Researcher: The target is an RNA polymerase sigma-70 region 4 domain-containing protein from Ligilactobacillus agilis, and the binder is a nanobody.

Target: MSKFEENKRFLLGYRKIMDKIERLEEKLKVLTDRYELKAQAYSDEPKGGRPATLEDMVIQKEKLESRIAAYYSKSRAIRDKFEKAAEKMDNQTEARILDYYFFEGMTLEQIADELGYTVRHVSRLYHHGLSVIDL

Starting nanobody: QVQLQESGGGLVQPGGSLRLSCAASGSVDGITHYGWYRQPPGKQREWVATITVANLKLYADSVKGRFAISRDNAKNTVYLQMNDLKPEDTAVYYCNARLKRGRSWGQGTQVTVSS

Folding the sequences together gives this model.
């Protein structure tokens, strides 16, 4: 596997992790909304300790929060490694293009518009930057 | 596009408190999470706190127990309550909003903790 392909795969790992975080956060929102509705109904007619279903929901919510936090930590590790490597690149425009593409989620067309370049020029800098960055 | 505007920075003595605000405008429906970052003098920008769409709150170890992130969805505003401030908390504080495609940064607000 070429250095270009290895570096691209590593940086795409950030996008994959952020996509997983997003799906897990959608699940957490659904669970949180259900918990609040159920807890409100219980609070309006209190009978003593919390029902077992509310305790199960708290446990599930906490497990999901832990998973999300662990994925955020992994995503920060990838970003930190990129930032250290990008700082050492000879061409800082290439570093900026890689940051925009992998971490800002911009397309090459959007990056070209932002920087005032042609898409073809950005594509060349993107390809060269991935070929030379030391991750 | 999302625009972010920070406010609430200033000069405070050690042990003091400040509350930062970050007002979001524009296409805010697509925001997946907000973050606070800071850049101390002569250092790289570092992560401080994150609040997600599901209201999960995450903090850097250096600020846990002292800082609290929150949001008001009706105002599209995120807050950072900073308590027990220390000289090492001196930095420009930036708000960040992440969308599925892209993210937006505010212009920053200066926080200075000095006796």

How does it sit?

Modeller: All structures and binding effects here are computed, not measured. Numbering runs sequentially along each chain. The nanobody's CDR1 and CDR2 lie against target helices around Tyr72, framework Trp47 rests on target Arg76, and CDR3 reaches target Glu22 and Glu104. Each mutant is compared with the reference, the best design so far.

Researcher: Binder Lys100 in CDR3 forms a salt bridge with target Glu22. Predict the consequence of Lys100→Gln for target engagement.

Modeller: Probably weaker engagement. The mutant has no reliable docking position. Neutral glutamine cannot keep the salt bridge, which may matter in this design.

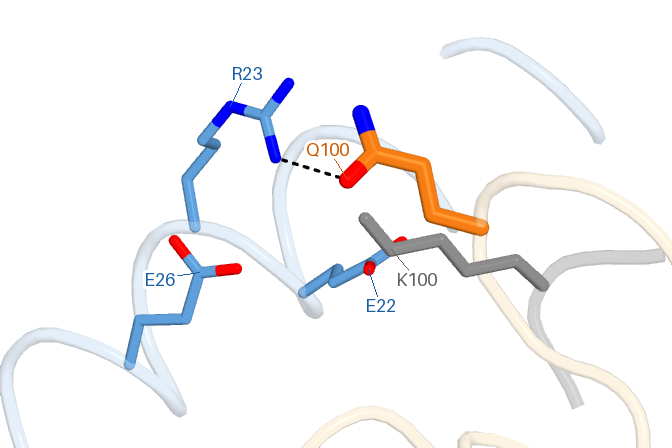
Lys100→Gln near target Glu22, Arg23 and Glu26, with the old side chain gray, the new one orange and target residues blue. Here and below, any dashes link polar atoms that lie close in one sampled model; the discussion ignores those that don't recur across predictions.

Researcher: Binder Thr52 in CDR2 lies against target Glu25 and Tyr72. Would Thr52→Asn make a stronger or weaker binder?

Modeller: Weaker, by prediction, with no dependable placement. Asparagine lacks threonine's methyl group and may fit less snugly.

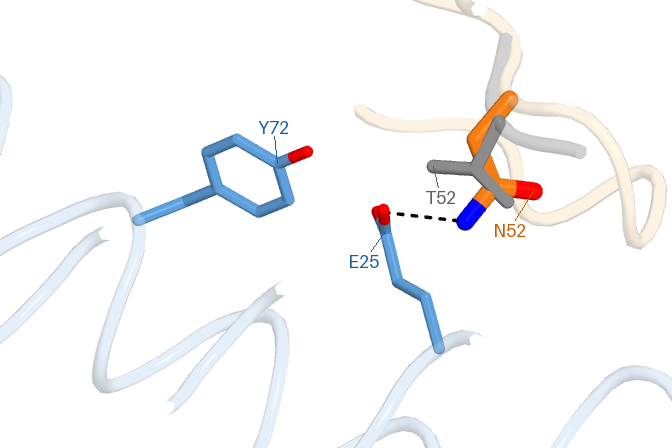
Thr52→Asn with target Glu25 and Tyr72.

Researcher: Its neighbour Val53 only grazes target Glu25. Is Val53→Lys expected to keep, gain or lose binding?

Modeller: Likely to gain, and it becomes the reference. Lysine also makes little contact, but binder Ala54 gains a backbone hydrogen bond to Glu25. Positive charge may suit this acidic stretch.

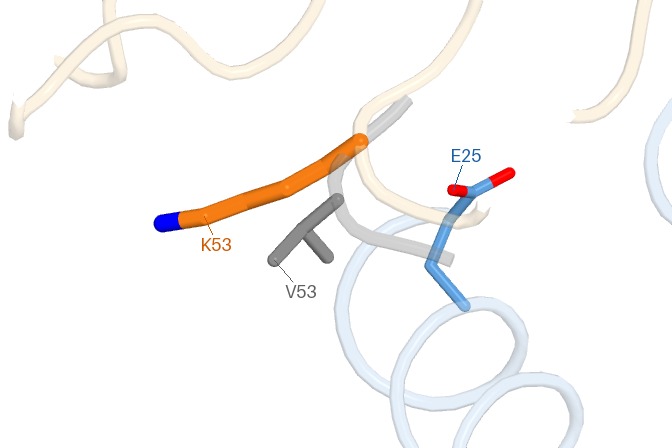
Val53→Lys with target Glu25.

Researcher: Binder Leu58 in CDR2 rests against target Ala69 and Tyr72. Characterise the effect of Leu58→Phe.

Modeller: Strongly unfavourable for predicted binding. No convincing complex emerges, perhaps because these surroundings cannot accommodate the ring.

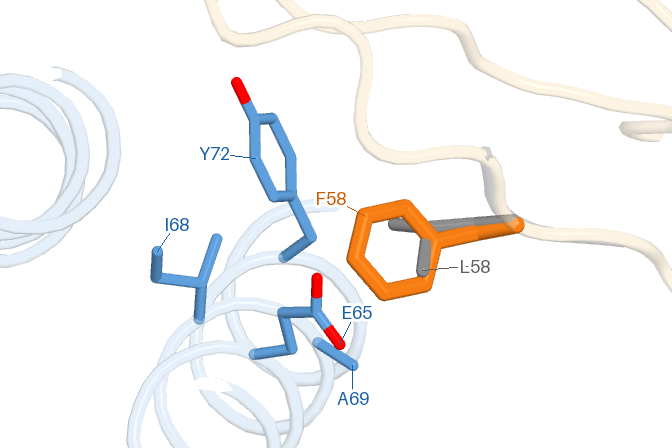
Leu58→Phe laid onto the earlier design's pose, with target Glu65, Ile68, Ala69 and Tyr72.

Researcher: Binder His33 in CDR1 touches target Tyr72. What does His33→Met do to engagement?

Modeller: Probably little, so the reference stands. Methionine keeps that contact, apparently an adequate substitute, while binder Arg98 loses its hydrogen bond to the backbone of target Phe103.

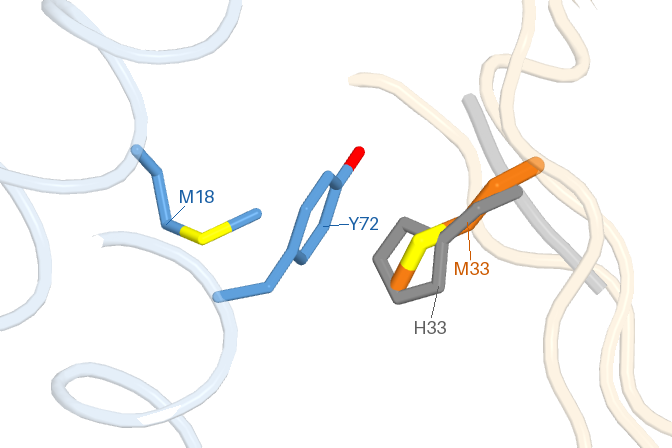
His33→Met with target Met18 and Tyr72.

Researcher: Binder Leu56 in CDR2 nestles against target Glu65 and Ile68. Stronger or weaker with Leu56→Tyr?

Modeller: Much weaker in the model, which cannot place it with confidence. Tyrosine may be too bulky against this helix.

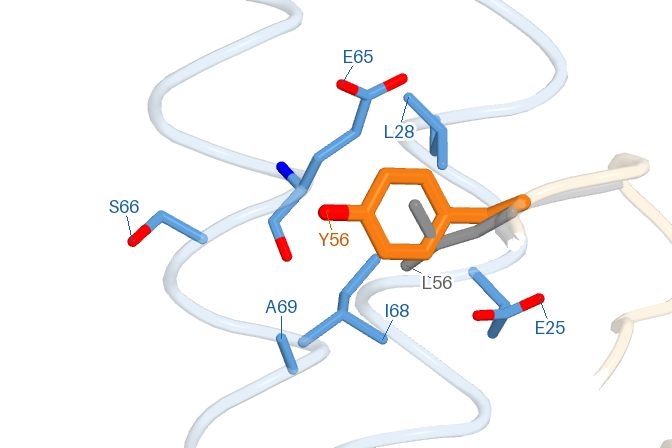
Leu56→Tyr laid onto the earlier design's pose, with target Glu25, Leu28, Glu65, Ser66, Ile68 and Ala69.

Researcher: Take His33→Met, Leu58→Phe and Arg101→His together. The first two sites flank target Tyr72, while Arg101 in CDR3 touches target Gly105 and hydrogen-bonds to Gln110. Should binding hold, rise or fall?

Modeller: It is predicted to rise, and all three are carried forward. Met33 contacts target Met18 and Tyr72, Phe58 covers Ala69 and Tyr72, and His101 only brushes Glu104 and Gly105. Binder Trp47 and Thr50 also engage Tyr72, as Thr52 lets go of it. Neither of the first two replacements helps alone, so the gain seems to depend on the combination or on His101.

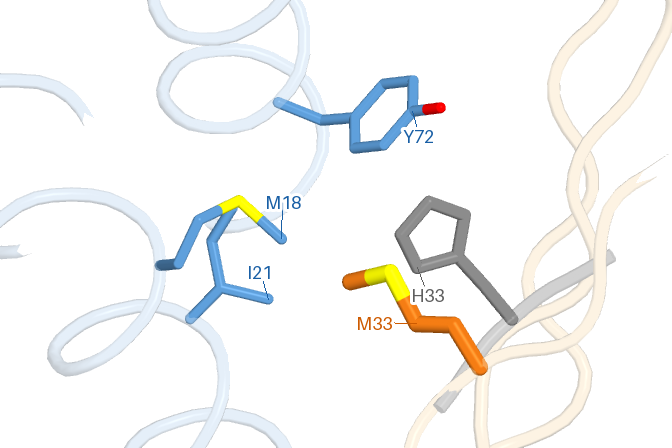
His33→Met with target Met18, Ile21 and Tyr72.

Researcher: With binder Phe58 now against target Ala69 and Tyr72, how would you characterise Phe58→Asn?

Modeller: Very unfavourable, as computed, with no trustworthy arrangement. A small polar amide is presumably poor cover for that nonpolar patch.

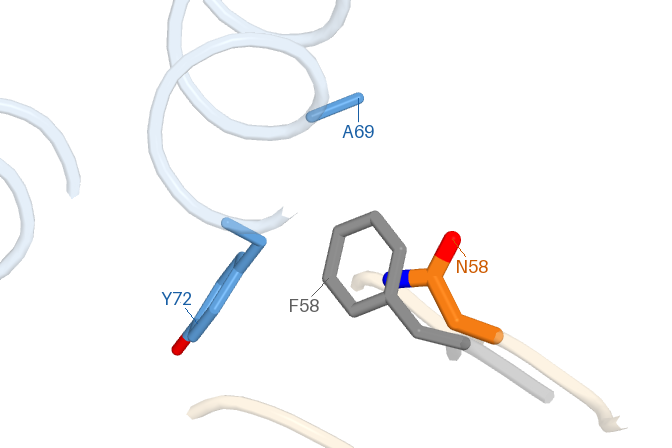
Phe58→Asn with target Ala69 and Tyr72.

Researcher: Consider Phe58→Gly, Gly102→Arg and Arg103→Val. Phe58 covers that same patch. In CDR3, Gly102 and Arg103 both make backbone hydrogen bonds with target Glu104, and Arg103 adds a salt bridge to it. What happens to engagement?

Modeller: It probably weakens. Gly58 makes no lasting contact, Arg102 leans on target Gly105, and Val103 keeps the backbone bond without the salt bridge. Binder Lys53 gains a salt bridge to target Glu26. Losing the ring is a plausible cause, but the three effects cannot be separated.

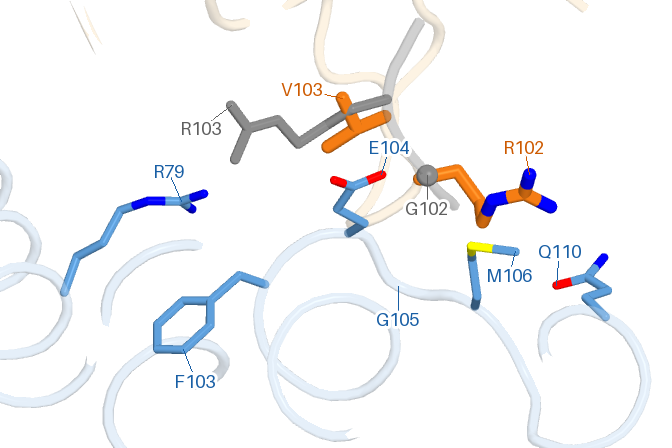
Arg103→Val and Gly102→Arg with target Arg79, Phe103, Glu104, Gly105, Met106 and Gln110.

Researcher: Binder Thr32 touches target Glu22, Ala54 touches Leu28 and bonds to Glu25, and Arg98 touches Met18. Do Thr32→Lys, Ala54→Arg and Arg98→Met together give a stronger or weaker binder?

Modeller: A far weaker one is predicted, with no settled binding position. Long side chains at 32 and 54 might crowd the helix, though no single replacement can be blamed.

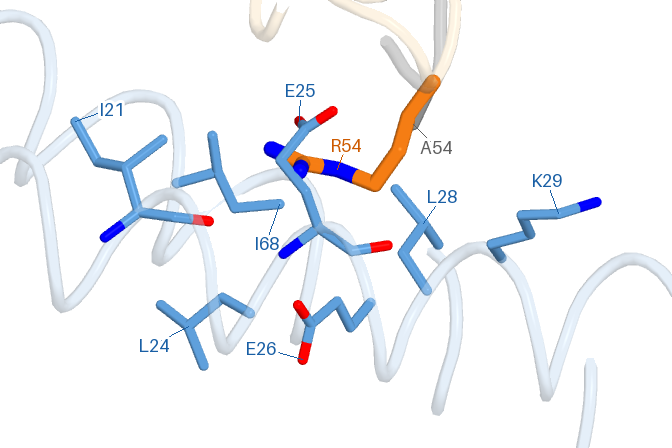
Ala54→Arg laid onto the earlier design's pose, with target Ile21, Leu24, Glu25, Glu26, Leu28, Lys29 and Ile68.

Researcher: At that CDR2 site beside target Glu25 and Leu28, is Ala54→Leu expected to keep, gain or lose binding?

Modeller: Likely to lose a great deal. Leucine touches target Glu25, Leu28 and Lys29, but the backbone hydrogen bonds from binder positions 53 and 54 to Glu25 disappear. Its bulk may hold the loop away from the helix.

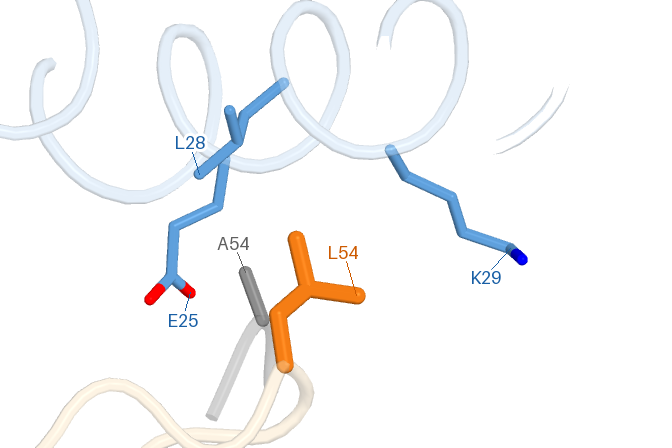
Ala54→Leu with target Glu25, Leu28 and Lys29.

Researcher: Characterise Phe58→Leu, which restores the original residue against target Ala69 and Tyr72.

Modeller: Unfavourable: modelled binding suffers. Leucine keeps both contacts and binder Thr52 regains Tyr72, but Met33 loses target Met18, Trp47 loses Tyr72 and Gln44 no longer lies against Glu87. So phenylalanine helps alongside Met33 and His101, despite hurting without them, perhaps by shifting how its neighbours sit.

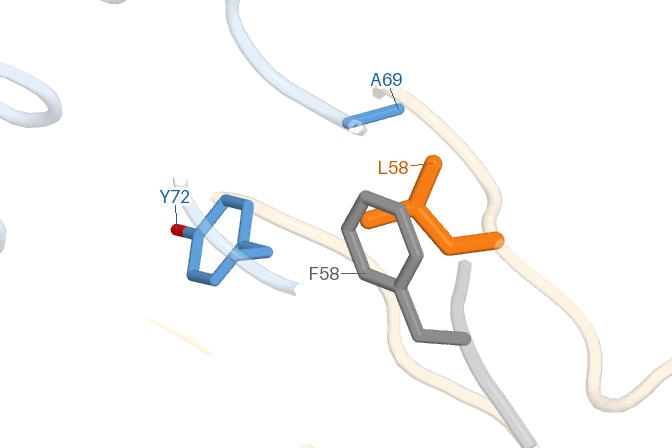
Phe58→Leu with target Ala69 and Tyr72.

Researcher: Binder Arg103 pairs with target Glu104 but lies near the like-charged Arg79. Predict the consequence of Arg103→Ser.

Modeller: Probably no real change, so arginine stays. Serine hydrogen-bonds to Glu104 through backbone and side chain, while binder Trp105 loses its bond to Glu104 and Ala54 leaves target Leu28. The salt bridge seems dispensable, possibly because nearby repulsion offsets it.

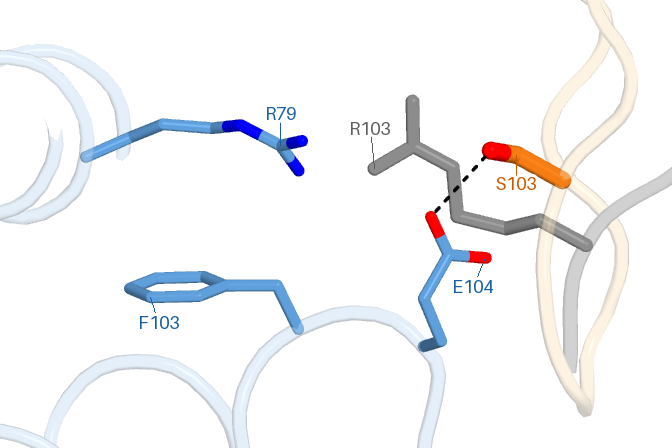
Arg103→Ser with target Arg79, Phe103 and Glu104.

Researcher: Binder Arg98 in CDR3 lies along target Met18. Would you call Arg98→Gly stronger or weaker?

Modeller: Weaker, as modelled. Glycine has no persistent contact, and binder Met33 loses target Tyr72. Arginine's long stem may both cover Met18 and support Met33.

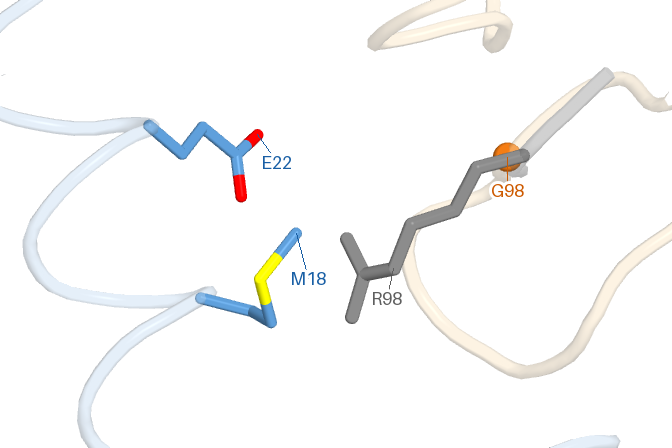
Arg98→Gly with target Met18 and Glu22.

Researcher: Returning to the binder's ring against target Ala69 and Tyr72, what is expected of Phe58→Tyr?

Modeller: A large loss of binding is likely, and the docking becomes uncertain. The only addition is a hydroxyl, which may lack room or a hydrogen-bonding partner.

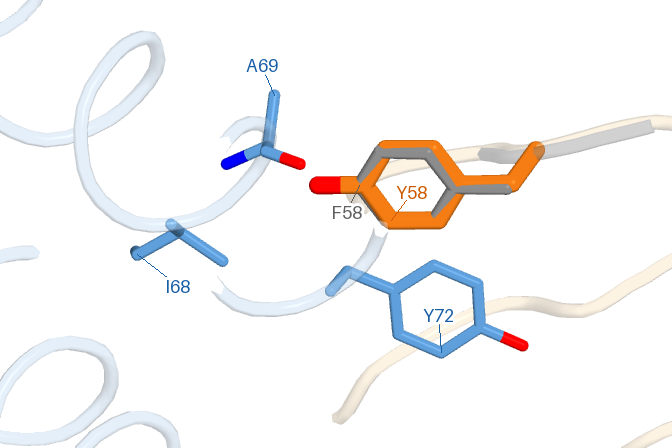
Phe58→Tyr laid onto the earlier design's pose, with target Ile68, Ala69 and Tyr72.

Researcher: Binder Lys100 now only skims target Glu22. Characterise Lys100→Tyr.

Modeller: Unfavourable in the prediction. Tyrosine does rest against Glu22, so contacts alone do not explain the decline.

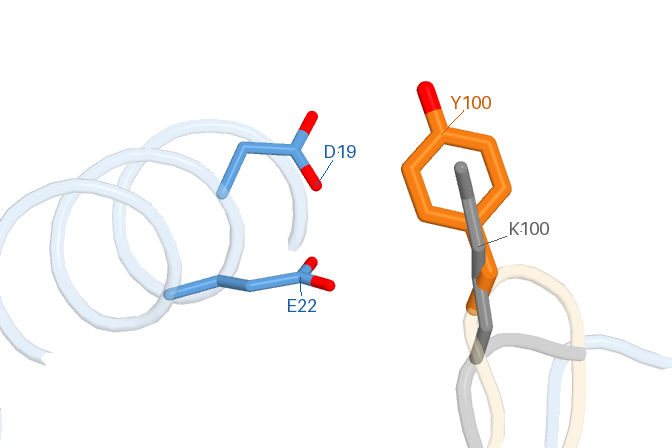
Lys100→Tyr with target Asp19 and Glu22.

Researcher: Binder Gly102 makes a backbone hydrogen bond with target Glu104. Predict the consequence of Gly102→Arg alone.

Modeller: Probably stronger engagement, making this the reference. Arginine trades that bond for contact with target Gly105. Binder His101 now touches target Arg15 and hydrogen-bonds to Asp19, and Trp47 hydrogen-bonds to Tyr72. Replacing flexible glycine may reshape CDR3 usefully. The earlier triple mutant's decline therefore probably involves its other replacements.

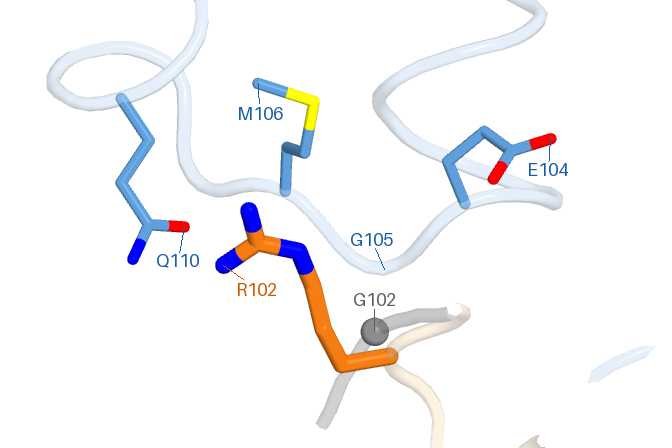
Gly102→Arg with target Glu104, Gly105, Met106 and Gln110.

Researcher: In this reference, binder Lys100 has no stable contact with the target. Stronger or weaker with Lys100→Gly?

Modeller: Stronger, by prediction, and the replacement is kept. Glycine has no regular contact either, so contacts offer no explanation. With the original salt bridge already gone, backbone freedom may suit the loop better than a side chain.

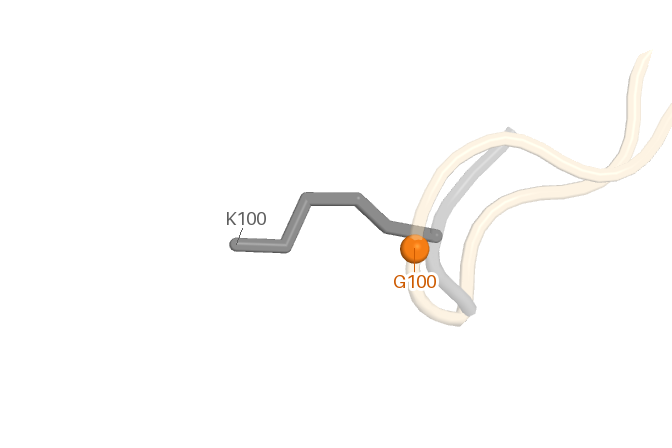
Lys100→Gly, with no target residue close enough to be drawn.

Researcher: Which design is best overall?

Modeller: That last mutant, carrying His33→Met, Val53→Lys, Leu58→Phe, Lys100→Gly, Arg101→His and Gly102→Arg. It is predicted to bind far better than the start, with a confidently modelled interface.

Final nanobody: QVQLQESGGGLVQPGGSLRLSCAASGSVDGITMYGWYRQPPGKQREWVATITKANLKFYADSVKGRFAISRDNAKNTVYLQMNDLKPEDTAVYYCNARLGHRRSWGQGTQVTVSS

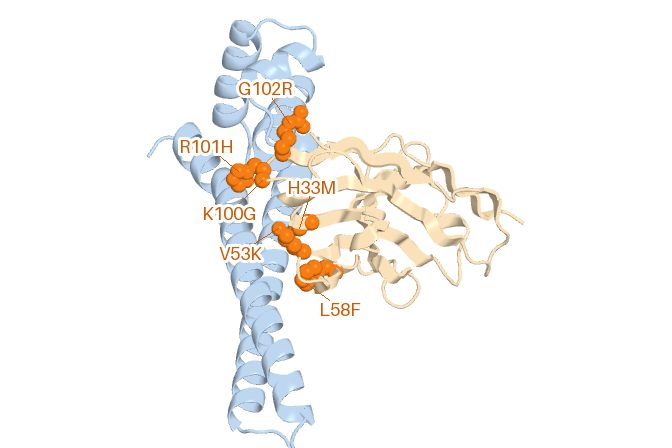
The whole final complex, with the target pale blue, the binder pale orange and side chains that differ from the start as orange spheres.

Researcher: What does this target want from a binder?

Modeller: The predictions favour surrounding target Tyr72 with nonpolar Met33 and Phe58, plus hydrogen bonds from Trp47 and Thr50. Phenylalanine is preferred only with Met33 and His101 present, where leucine does worse, and asparagine or tyrosine much worse.

Along target Glu25, Leu28 and Ile68, they favour Thr52, Lys53, a small Ala54 and Leu56, with the CDR2 backbone close enough to bond to Glu25. Avoid asparagine at 52 and added bulk at 54 or 56.

In CDR3, they favour Arg98's long side chain against target Met18, His101 reaching Arg15 and Asp19, and Arg102 beside Gly105. Position 103 accepts arginine or serine, both bonding to target Glu104. Position 100 does best as glycine in the final loop, while glutamine and tyrosine fare poorly in earlier ones, so judge each replacement together with its neighbours.